The target is a bacterial GIY-YIG domain-containing protein.

Target sequence: MWYVYVLISEMDGRRYIGCSGDLQRRMREHEDGMVASTRARRPLKLIHTEQFGSRIDAMKREKFFKTGKGREFLKLSGF

Starting nanobody, numbered sequentially along the chain: QVQLVESGGGLVQAGGSLRLSCAASGFTVSKYLMYWYRQAPGKEREWVAAIAQREDPTEYADSVKGRFTISRDNAKNTVYLQMNSLKPEDTAVYYCYVFLGRPYWGQGTQVTVSA

Computed backbone of the complex, before any changes:
């Protein structure tokens, strides 16, 4: 099972989007400062997830959320 | 307490149509991003359709674009999935989904499309 997830940084109020095959471990890695791109933005809050049966589909969805259309969809979803 | 209850599934011939309903309680559907997922036998759950809270923009998986339509009725606190031009590969249990600090799933409704 693969996940696309959305975090909100309590430091800067901005979202971070990622994907993982092990959501619980990945959340711990973010919390522990093991992810360079979010280390300085802690604390982070998990505010949304989507599930996927494949890594490729999760990566495609993550990429979509990083486009202008994808960002607009997230904004209109309250993220 | 949050509940999602799906209904409207059944047996239908290929090319036919069904409308699924997801009755929600414990939260207001118009305030959240709502989803339909499906799970075919022996497969993982897969995302099918989503509807955002503001201005009701929608997103669809490529496999259902042009055939399925997600909508909601805020007065009934209910989300719908209109499924047209059904194919045998659409056979699955269909689930309603929302994230409210954690994932919430309905019990699912079975859709079976015969050749």
């Amino acid at each position: 099972m693969w996940y696309v997830y959305v975090l909100i940084s309590e430091m800067d109020g901005r979202r971070y989007i990622g994907c993982s095959g092990d959501l619980q471990r990945r959340m711990r890695e973010h919390e522990d400062g093991m992810v360079a791109s979010t280390r300085a933005r802690r604390p982070l809050k998990l505010i949304h997830t989507e599930q996927f049966g494949s890594r490729i589909d999760a990566m495609k969805r993550e990429k979509f959320f990083k486009t202008g259309k994808g960002r607009e969809f997230l904004k209109l979803s309250g993220f | 307490q949050v509940q999602l209850v799906e209904s409207g599934g059944g047996l239908v011939q290929a090319g036919g149509s069904l409308r699924l309903s997801c009755a929600a309680s414990g939260f207001t559907v118009s305030k959240y991003l709502m989803y339909w997922y499906r799970q075919a036998p022996g497969k993982e759950r897969e995302w099918v359709a989503a509807i955002a809270q503001r201005e009701d923009p929608t997103e669809y998986a490529d496999s259902v674009k042009g055939r399925f339509t997600i909508s909601r009725d805020n007065a009934k606190n209910t989300v719908y999935l209109q499924m047209n031009s059904l194919k045998p590969e659409d056979t699955a249990v269909y689930y309603c989904y929302v994230f409210l600090g954690r994932p919430y799933w309905g019990q699912g409704t079975q859709v079976t499309v015969s050749a």

All structures and shifts in binding described here are computed predictions, not measurements.

The first step makes two changes, L33I in CDR1 and Y97S in CDR3, and the variant scores below the starting design. In the starting complex, L33 rests against the target's H48, F73 and S77, and Y97 hydrogen bonds to the target's strand residue T49, including its backbone. Serine is probably too short to reach that far, but the variant has no reliably modelled placement, and either change could be responsible.

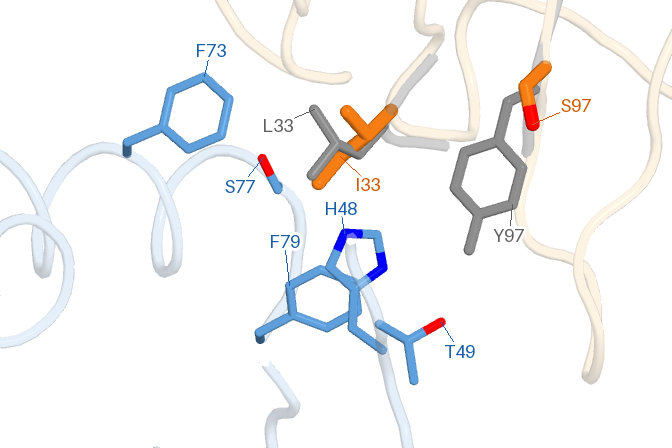
L33I and Y97S, with old side chains in gray, new ones in orange, and target residues H48, T49, F73, S77 and F79 in blue. The close-ups each come from a single predicted structure, whose polar contacts are dashed; the description keeps to bonds found in a majority of the models.

With E55R in CDR2 and F99I in CDR3, predicted affinity decreases relative to the start. E55 only grazes the target's L76, whereas F99 lies along the target strand from L46 to T49. Losing the ring therefore seems the likelier cause, although the new complex is too uncertain to show what either replacement does.

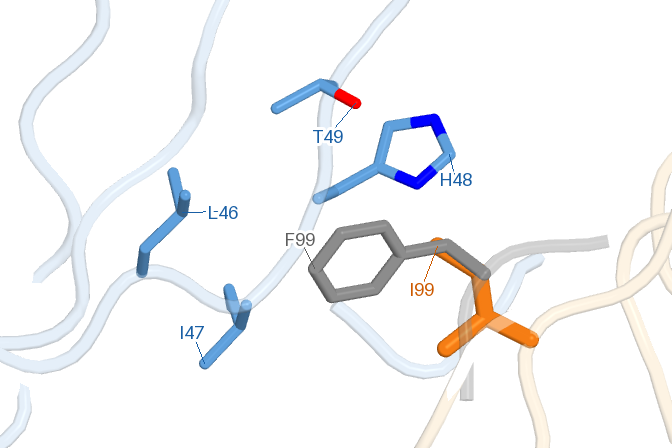
F99I beside target residues L46, I47, H48 and T49.

Next come Q53A and P57S, both in CDR2, and computed binding goes up. A53 keeps the backbone-to-backbone hydrogen bond with the target's L76 and adds one from its own backbone to the target's S77. S57 only brushes the target's F73 and L76, where proline packs closely. Nearby, the binder's A50 and E55 settle against F73 and L76 respectively, while its A52 leaves S77. The loop may fit this helical surface better with less bulk and without a rigid proline, though the two effects cannot be separated. Both changes are carried forward.

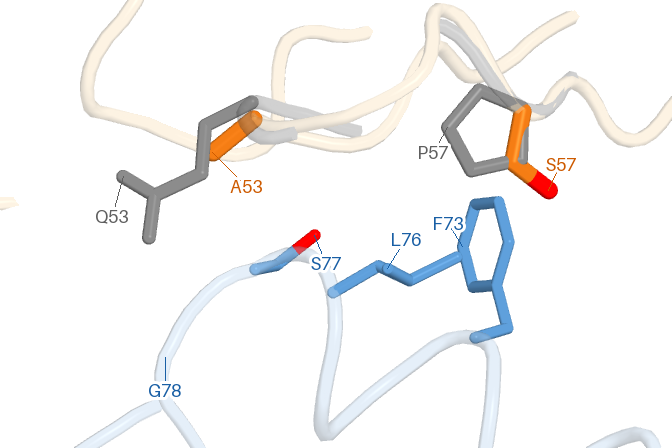
Q53A and P57S with the target's F73, L76, S77 and G78.

Adding E55G gives a nanobody that is predicted to bind worse than the best design so far. The glutamate now leans on the target's L76, and glycine makes no lasting contact in its place. The cost plausibly comes from the lost packing, or from the extra flexibility glycine gives a loop. E55 stays.

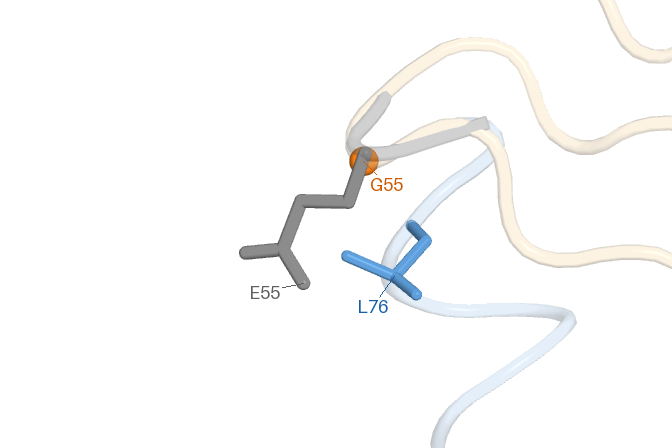
E55G next to the target's L76.

The following step pairs L33N in CDR1 with A50F in CDR2, and predicted affinity decreases sharply. In the best design so far, L33 sits among the target's H48, F73, S77 and F79, and A50 also touches F73. Asparagine would bring a polar amide into a largely hydrophobic patch, and phenylalanine may not fit where a methyl group does. Both ideas remain inferences, since the variant cannot be placed on the target with confidence.

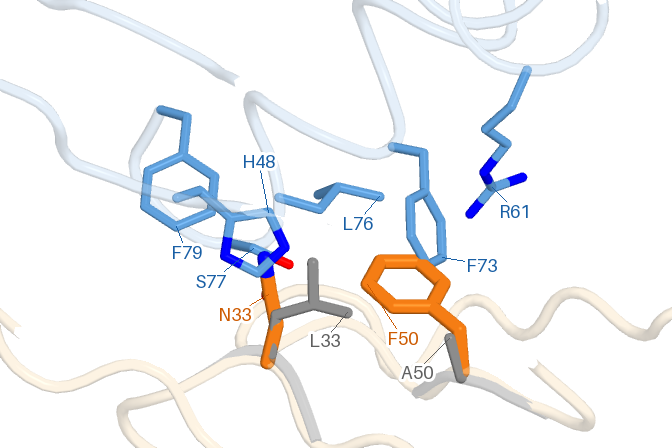
L33N and A50F laid onto the earlier design's pose, with the target's H48, R61, F73, L76, S77 and F79.

Combining I51Y in CDR2 with Y97W in CDR3 scores far below the best design so far. I51 makes only glancing contact with the target's F73, while Y97 supplies the hydrogen bonding to the target's T49. Tryptophan is aromatic but lacks tyrosine's hydroxyl, and a tyrosine at 51 might disturb the nanobody's own packing. There is no dependable model of this complex to decide between them.

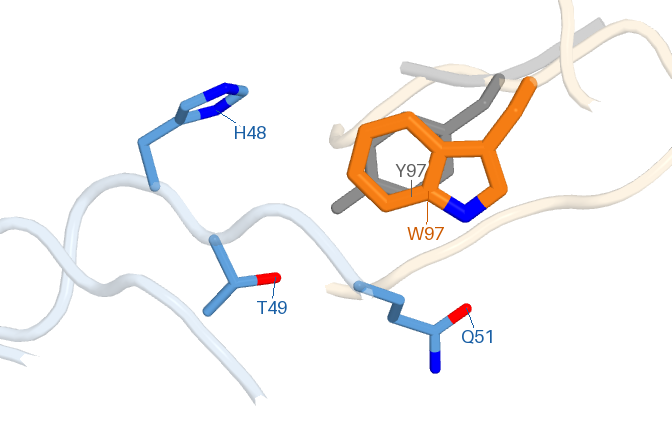
Y97W near target residues H48, T49 and Q51.

When Y32N in CDR1 is made together with E55G, computed binding is essentially unchanged, and the pair is not kept. Neither tyrosine nor asparagine at 32 has a steady contact with the target. Glycine again gives up the packing on the target's L76, and the binder's R54 loses its hydrogen bond to the backbone of the target's K75. Since E55G alone is unfavorable, Y32N appears to compensate, in a way the contacts do not explain.

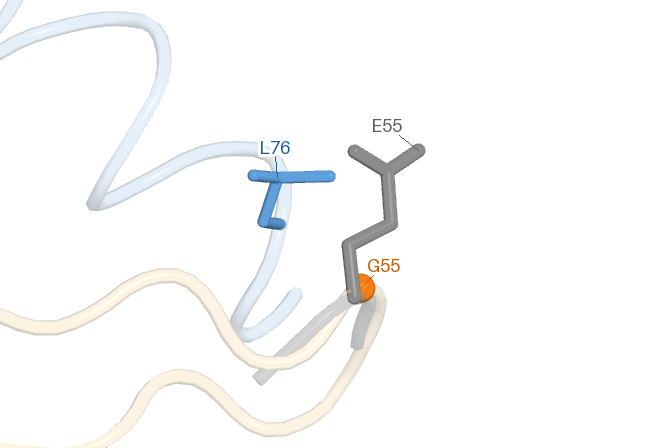
E55G and the neighboring target residue L76.

S57N, made alone in CDR2, sends computed binding down. Asparagine packs against the target's F73 and L76, which serine hardly reaches, so more contact does not help here. One reading is that pressing an amide onto hydrophobic side chains strips away its water without offering a hydrogen bond in return. Serine is retained.

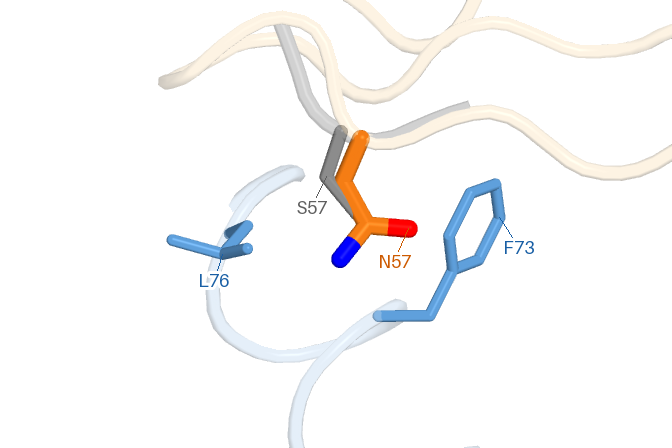
S57N facing the target's F73 and L76.

The next variant carries Y32N in CDR1 and D56N in CDR2, and it scores above the best design so far. Neither position holds a stable contact with the target before or after, so the interface offers no direct explanation. Altered loop preferences or the removal of a negative charge could contribute. The earlier pairing with E55G hints that Y32N helps, but the share due to D56N is unknown. Both join Q53A and P57S in the design carried forward.

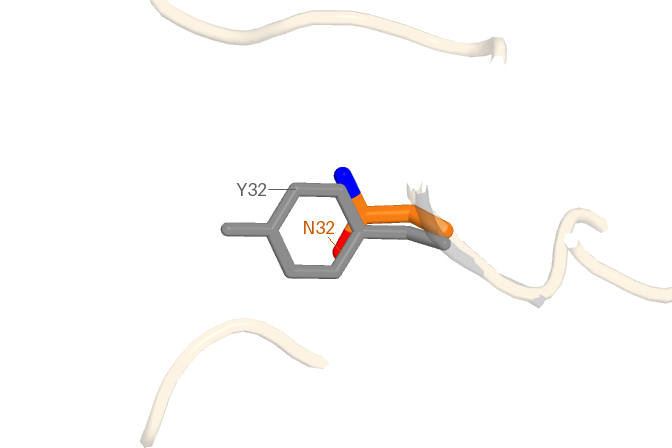
Y32N, with no target residue close enough to be drawn.

On that background, the CDR2 changes A52I and S57A are predicted to make the nanobody bind much worse. Isoleucine keeps alanine's packing on the target's F73 and L76 and extends to S77, while position 57 loses its light touch on the target. The binder's A53 no longer hydrogen bonds to L76 or S77, and its L33 comes away from the target's F79. A new salt bridge from the binder's E59 to the target's R61 does not rescue the variant. The branched side chain at 52 may prop the loop off the helix, although S57A could also contribute.

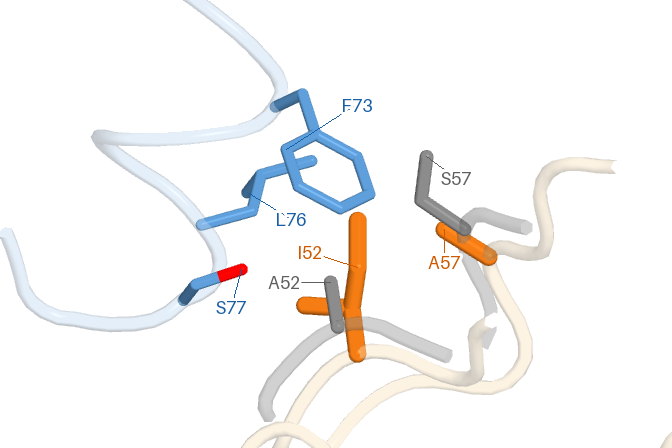
A52I and S57A with target residues F73, L76 and S77.

Computed binding goes down steeply with T58R in CDR2 and F99D in CDR3. Position 58 just skims the target's F73 as either residue, but aspartate at 99 loses all of the ring's packing along the target's L46 to T49. The rest of the interface shifts too. Among other differences, the binder's W47 gains a backbone hydrogen bond with the target's Q51, its E46 approaches the like-charged target residue D57, and its A53 loses the bond to S77. The missing ring is the obvious suspect, though this pair does not isolate it.

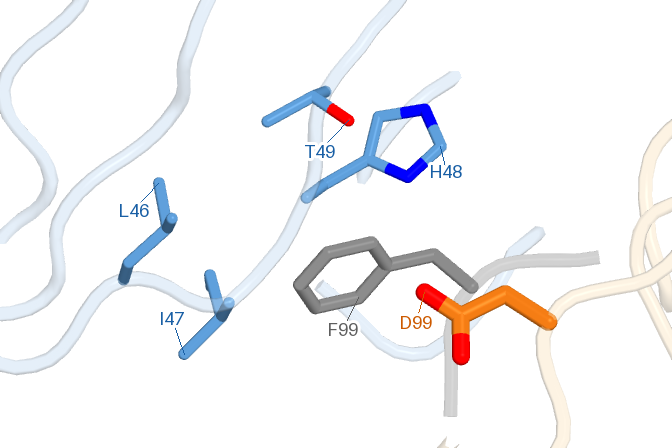
F99D alongside the target's L46, I47, H48 and T49.

F99N on its own scores far below the best design so far. Like aspartate, asparagine finds no lasting contact on the strand that phenylalanine covers. The binder's Y97 also loses its bond to the backbone of the target's T49, its L33 leaves H48, and its A53 lets go of the bond to S77, even as the salt bridge from E59 to the target's R61 appears. The ring seems to support neighboring contacts as well as making its own.

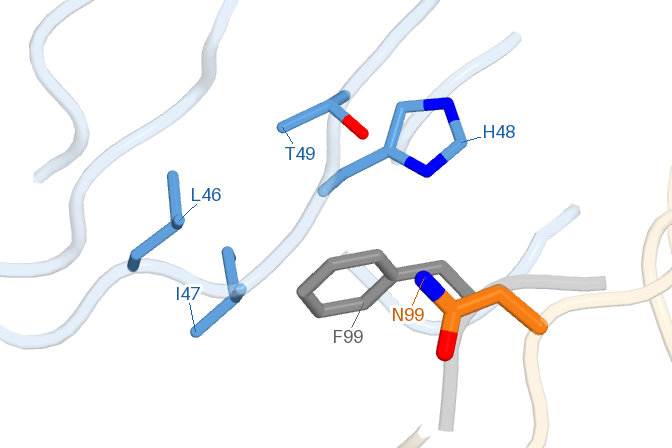
F99N with target residues L46 through T49.

The step after that introduces E59P in CDR2, and predicted affinity decreases greatly. The glutamate lies against the target's F64 and F73, while the proline variant yields no trustworthy binding arrangement. Proline lacks a backbone NH and restricts the chain, so it may distort this segment as well as shortening its reach toward those rings.

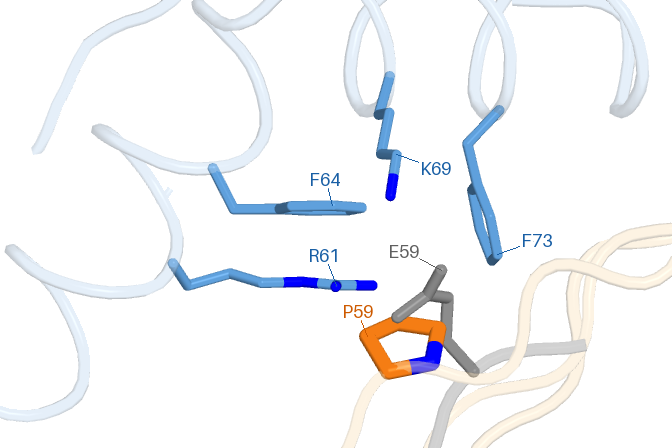
E59P among the target's R61, F64, K69 and F73.

With F99I as the only change, the nanobody is predicted to bind far worse than the best design so far. Of the target stretch from L46 to T49, isoleucine contacts only H48. The binder also loses the bond from Y97 to the T49 backbone, the bond from A53 to S77, and the packing of A50 on F73. Taken with the polar replacements, this suggests that hydrophobicity is not enough at 99 and that the strand favors a broad, flat ring.

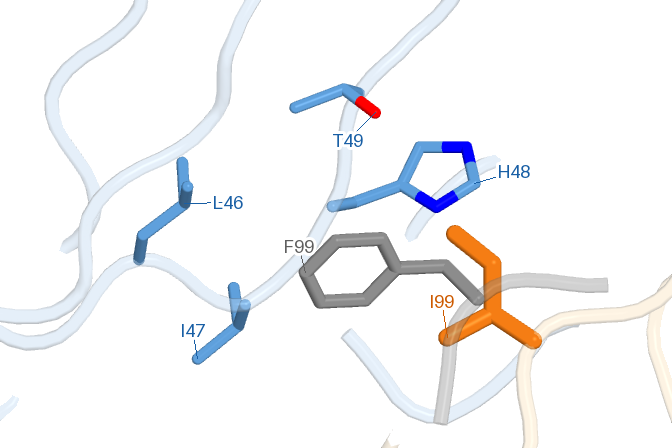
F99I and the target's L46, I47, H48 and T49.

Making Y35L in CDR1 increases predicted affinity. The tyrosine packs against and hydrogen bonds to the target's H48 and E50, whereas leucine keeps only the packing on E50. The binder's framework residue W47, however, now lies against E50 and hydrogen bonds to it. The smaller side chain probably lets the tryptophan and glutamate meet, so giving up hydrogen bonds can pay when a neighbor takes over a partner. Y35L is kept.

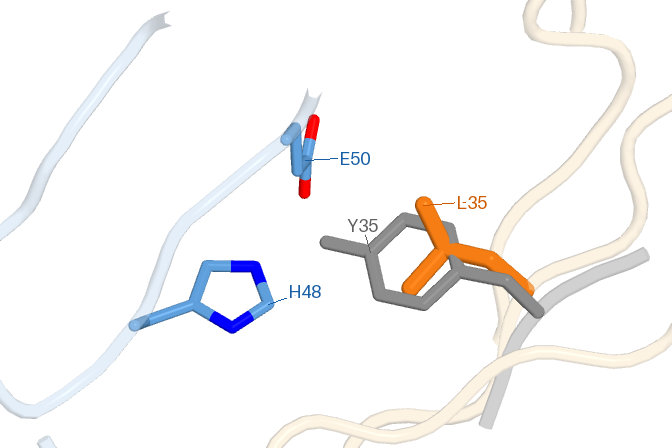
Y35L beside target residues H48 and E50.

T58Y and E59W, made together in CDR2, score far below this updated design. Tyrosine at 58 is as marginal to the target's F73 as threonine. Tryptophan at 59 still packs on the target's F64 and F73, but it cannot form the salt bridge that E59 now makes with the target's K69. The binder's A50 also leaves F73, and its A53 and R54 lose hydrogen bonds to the backbones of L76 and K75 respectively. Added bulk from either change may be displacing the loop.

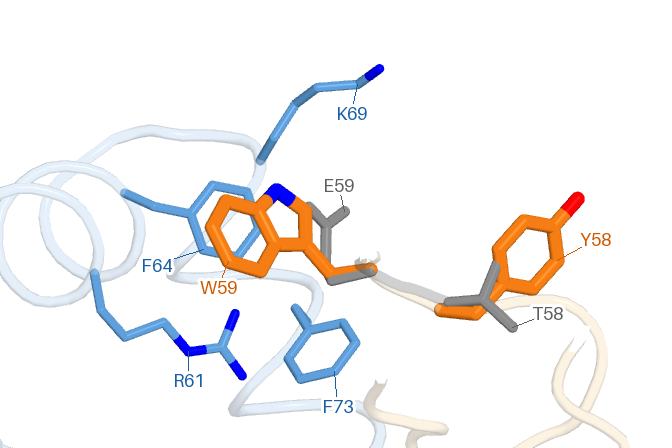
E59W and T58Y with the target's R61, F64, K69 and F73.

The CDR2 pair R54Q and E59Q leaves predicted affinity about where it is, and is not adopted. Q54 keeps the backbone hydrogen bond and packing with the target's L76 but loses the bond to the K75 backbone. Q59 keeps the packing on the target's F64 and F73 without the salt bridge to K69. Unless opposing effects cancel, the charges at these positions seem to matter less than backbone pairing and side-chain shape.

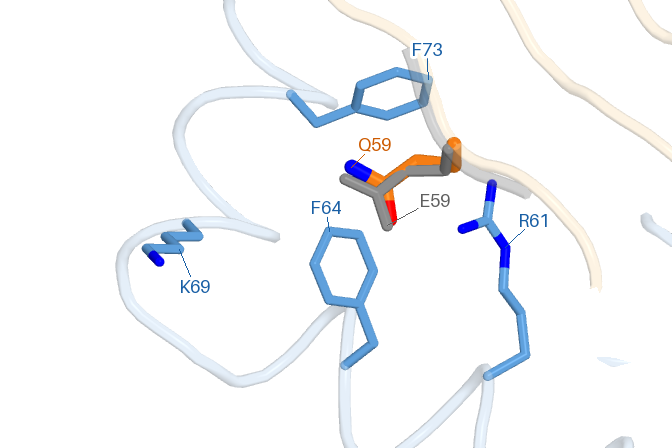
E59Q near target residues R61, F64, K69 and F73.

The best design overall carries Y32N, Y35L, Q53A, D56N and P57S. It scores far above the starting nanobody, and its interface is modelled with confidence.

Final sequence: QVQLVESGGGLVQAGGSLRLSCAASGFTVSKNLMLWYRQAPGKEREWVAAIAARENSTEYADSVKGRFTISRDNAKNTVYLQMNSLKPEDTAVYYCYVFLGRPYWGQGTQVTVSA

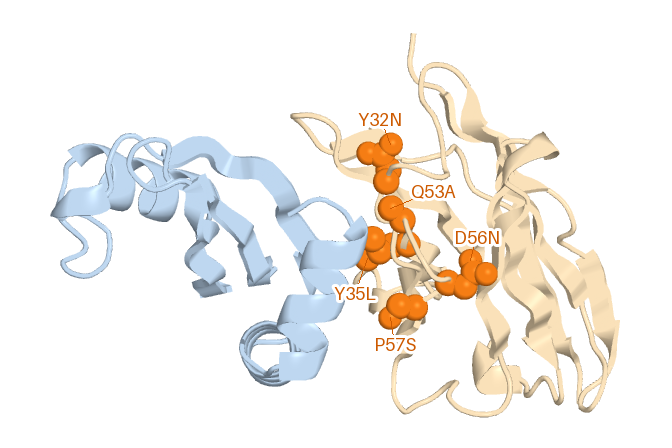
The whole final complex, with the target in pale blue, the binder in pale orange, and side chains that differ from the start as orange spheres.

The predictions favor a binder that holds both the target strand from L46 to F52 and the helical surface around F64, F73, L76 and S77. On the strand, the clearest preference is for phenylalanine at binder position 99, which neither asparagine nor isoleucine can replace. Tyrosine at 97, bonding to T49, and leucine at 33, spanning H48 and F73, also look worth keeping, though both are only changed in pairs. Leucine is preferred to tyrosine at 35, with the binder's W47 engaging the target's E50, while its Y37 and W105 cover Q51.

On the helical side, the predictions favor a compact CDR2 whose backbone at 53 and 54 can hydrogen bond to the target around L76. That means small side chains at binder positions 50, 52, 53 and 57, a side chain at 55 that can lean on L76, and glutamate or perhaps glutamine at 59 lying across F64 and F73. Asparagines at 32 and 56 are favored together, without steady contact. The things to avoid are losing the ring at 99, proline at 59, asparagine at 57, glycine alone at 55 and, judging from the paired changes, extra bulk in CDR2 that could push its backbone away from the target.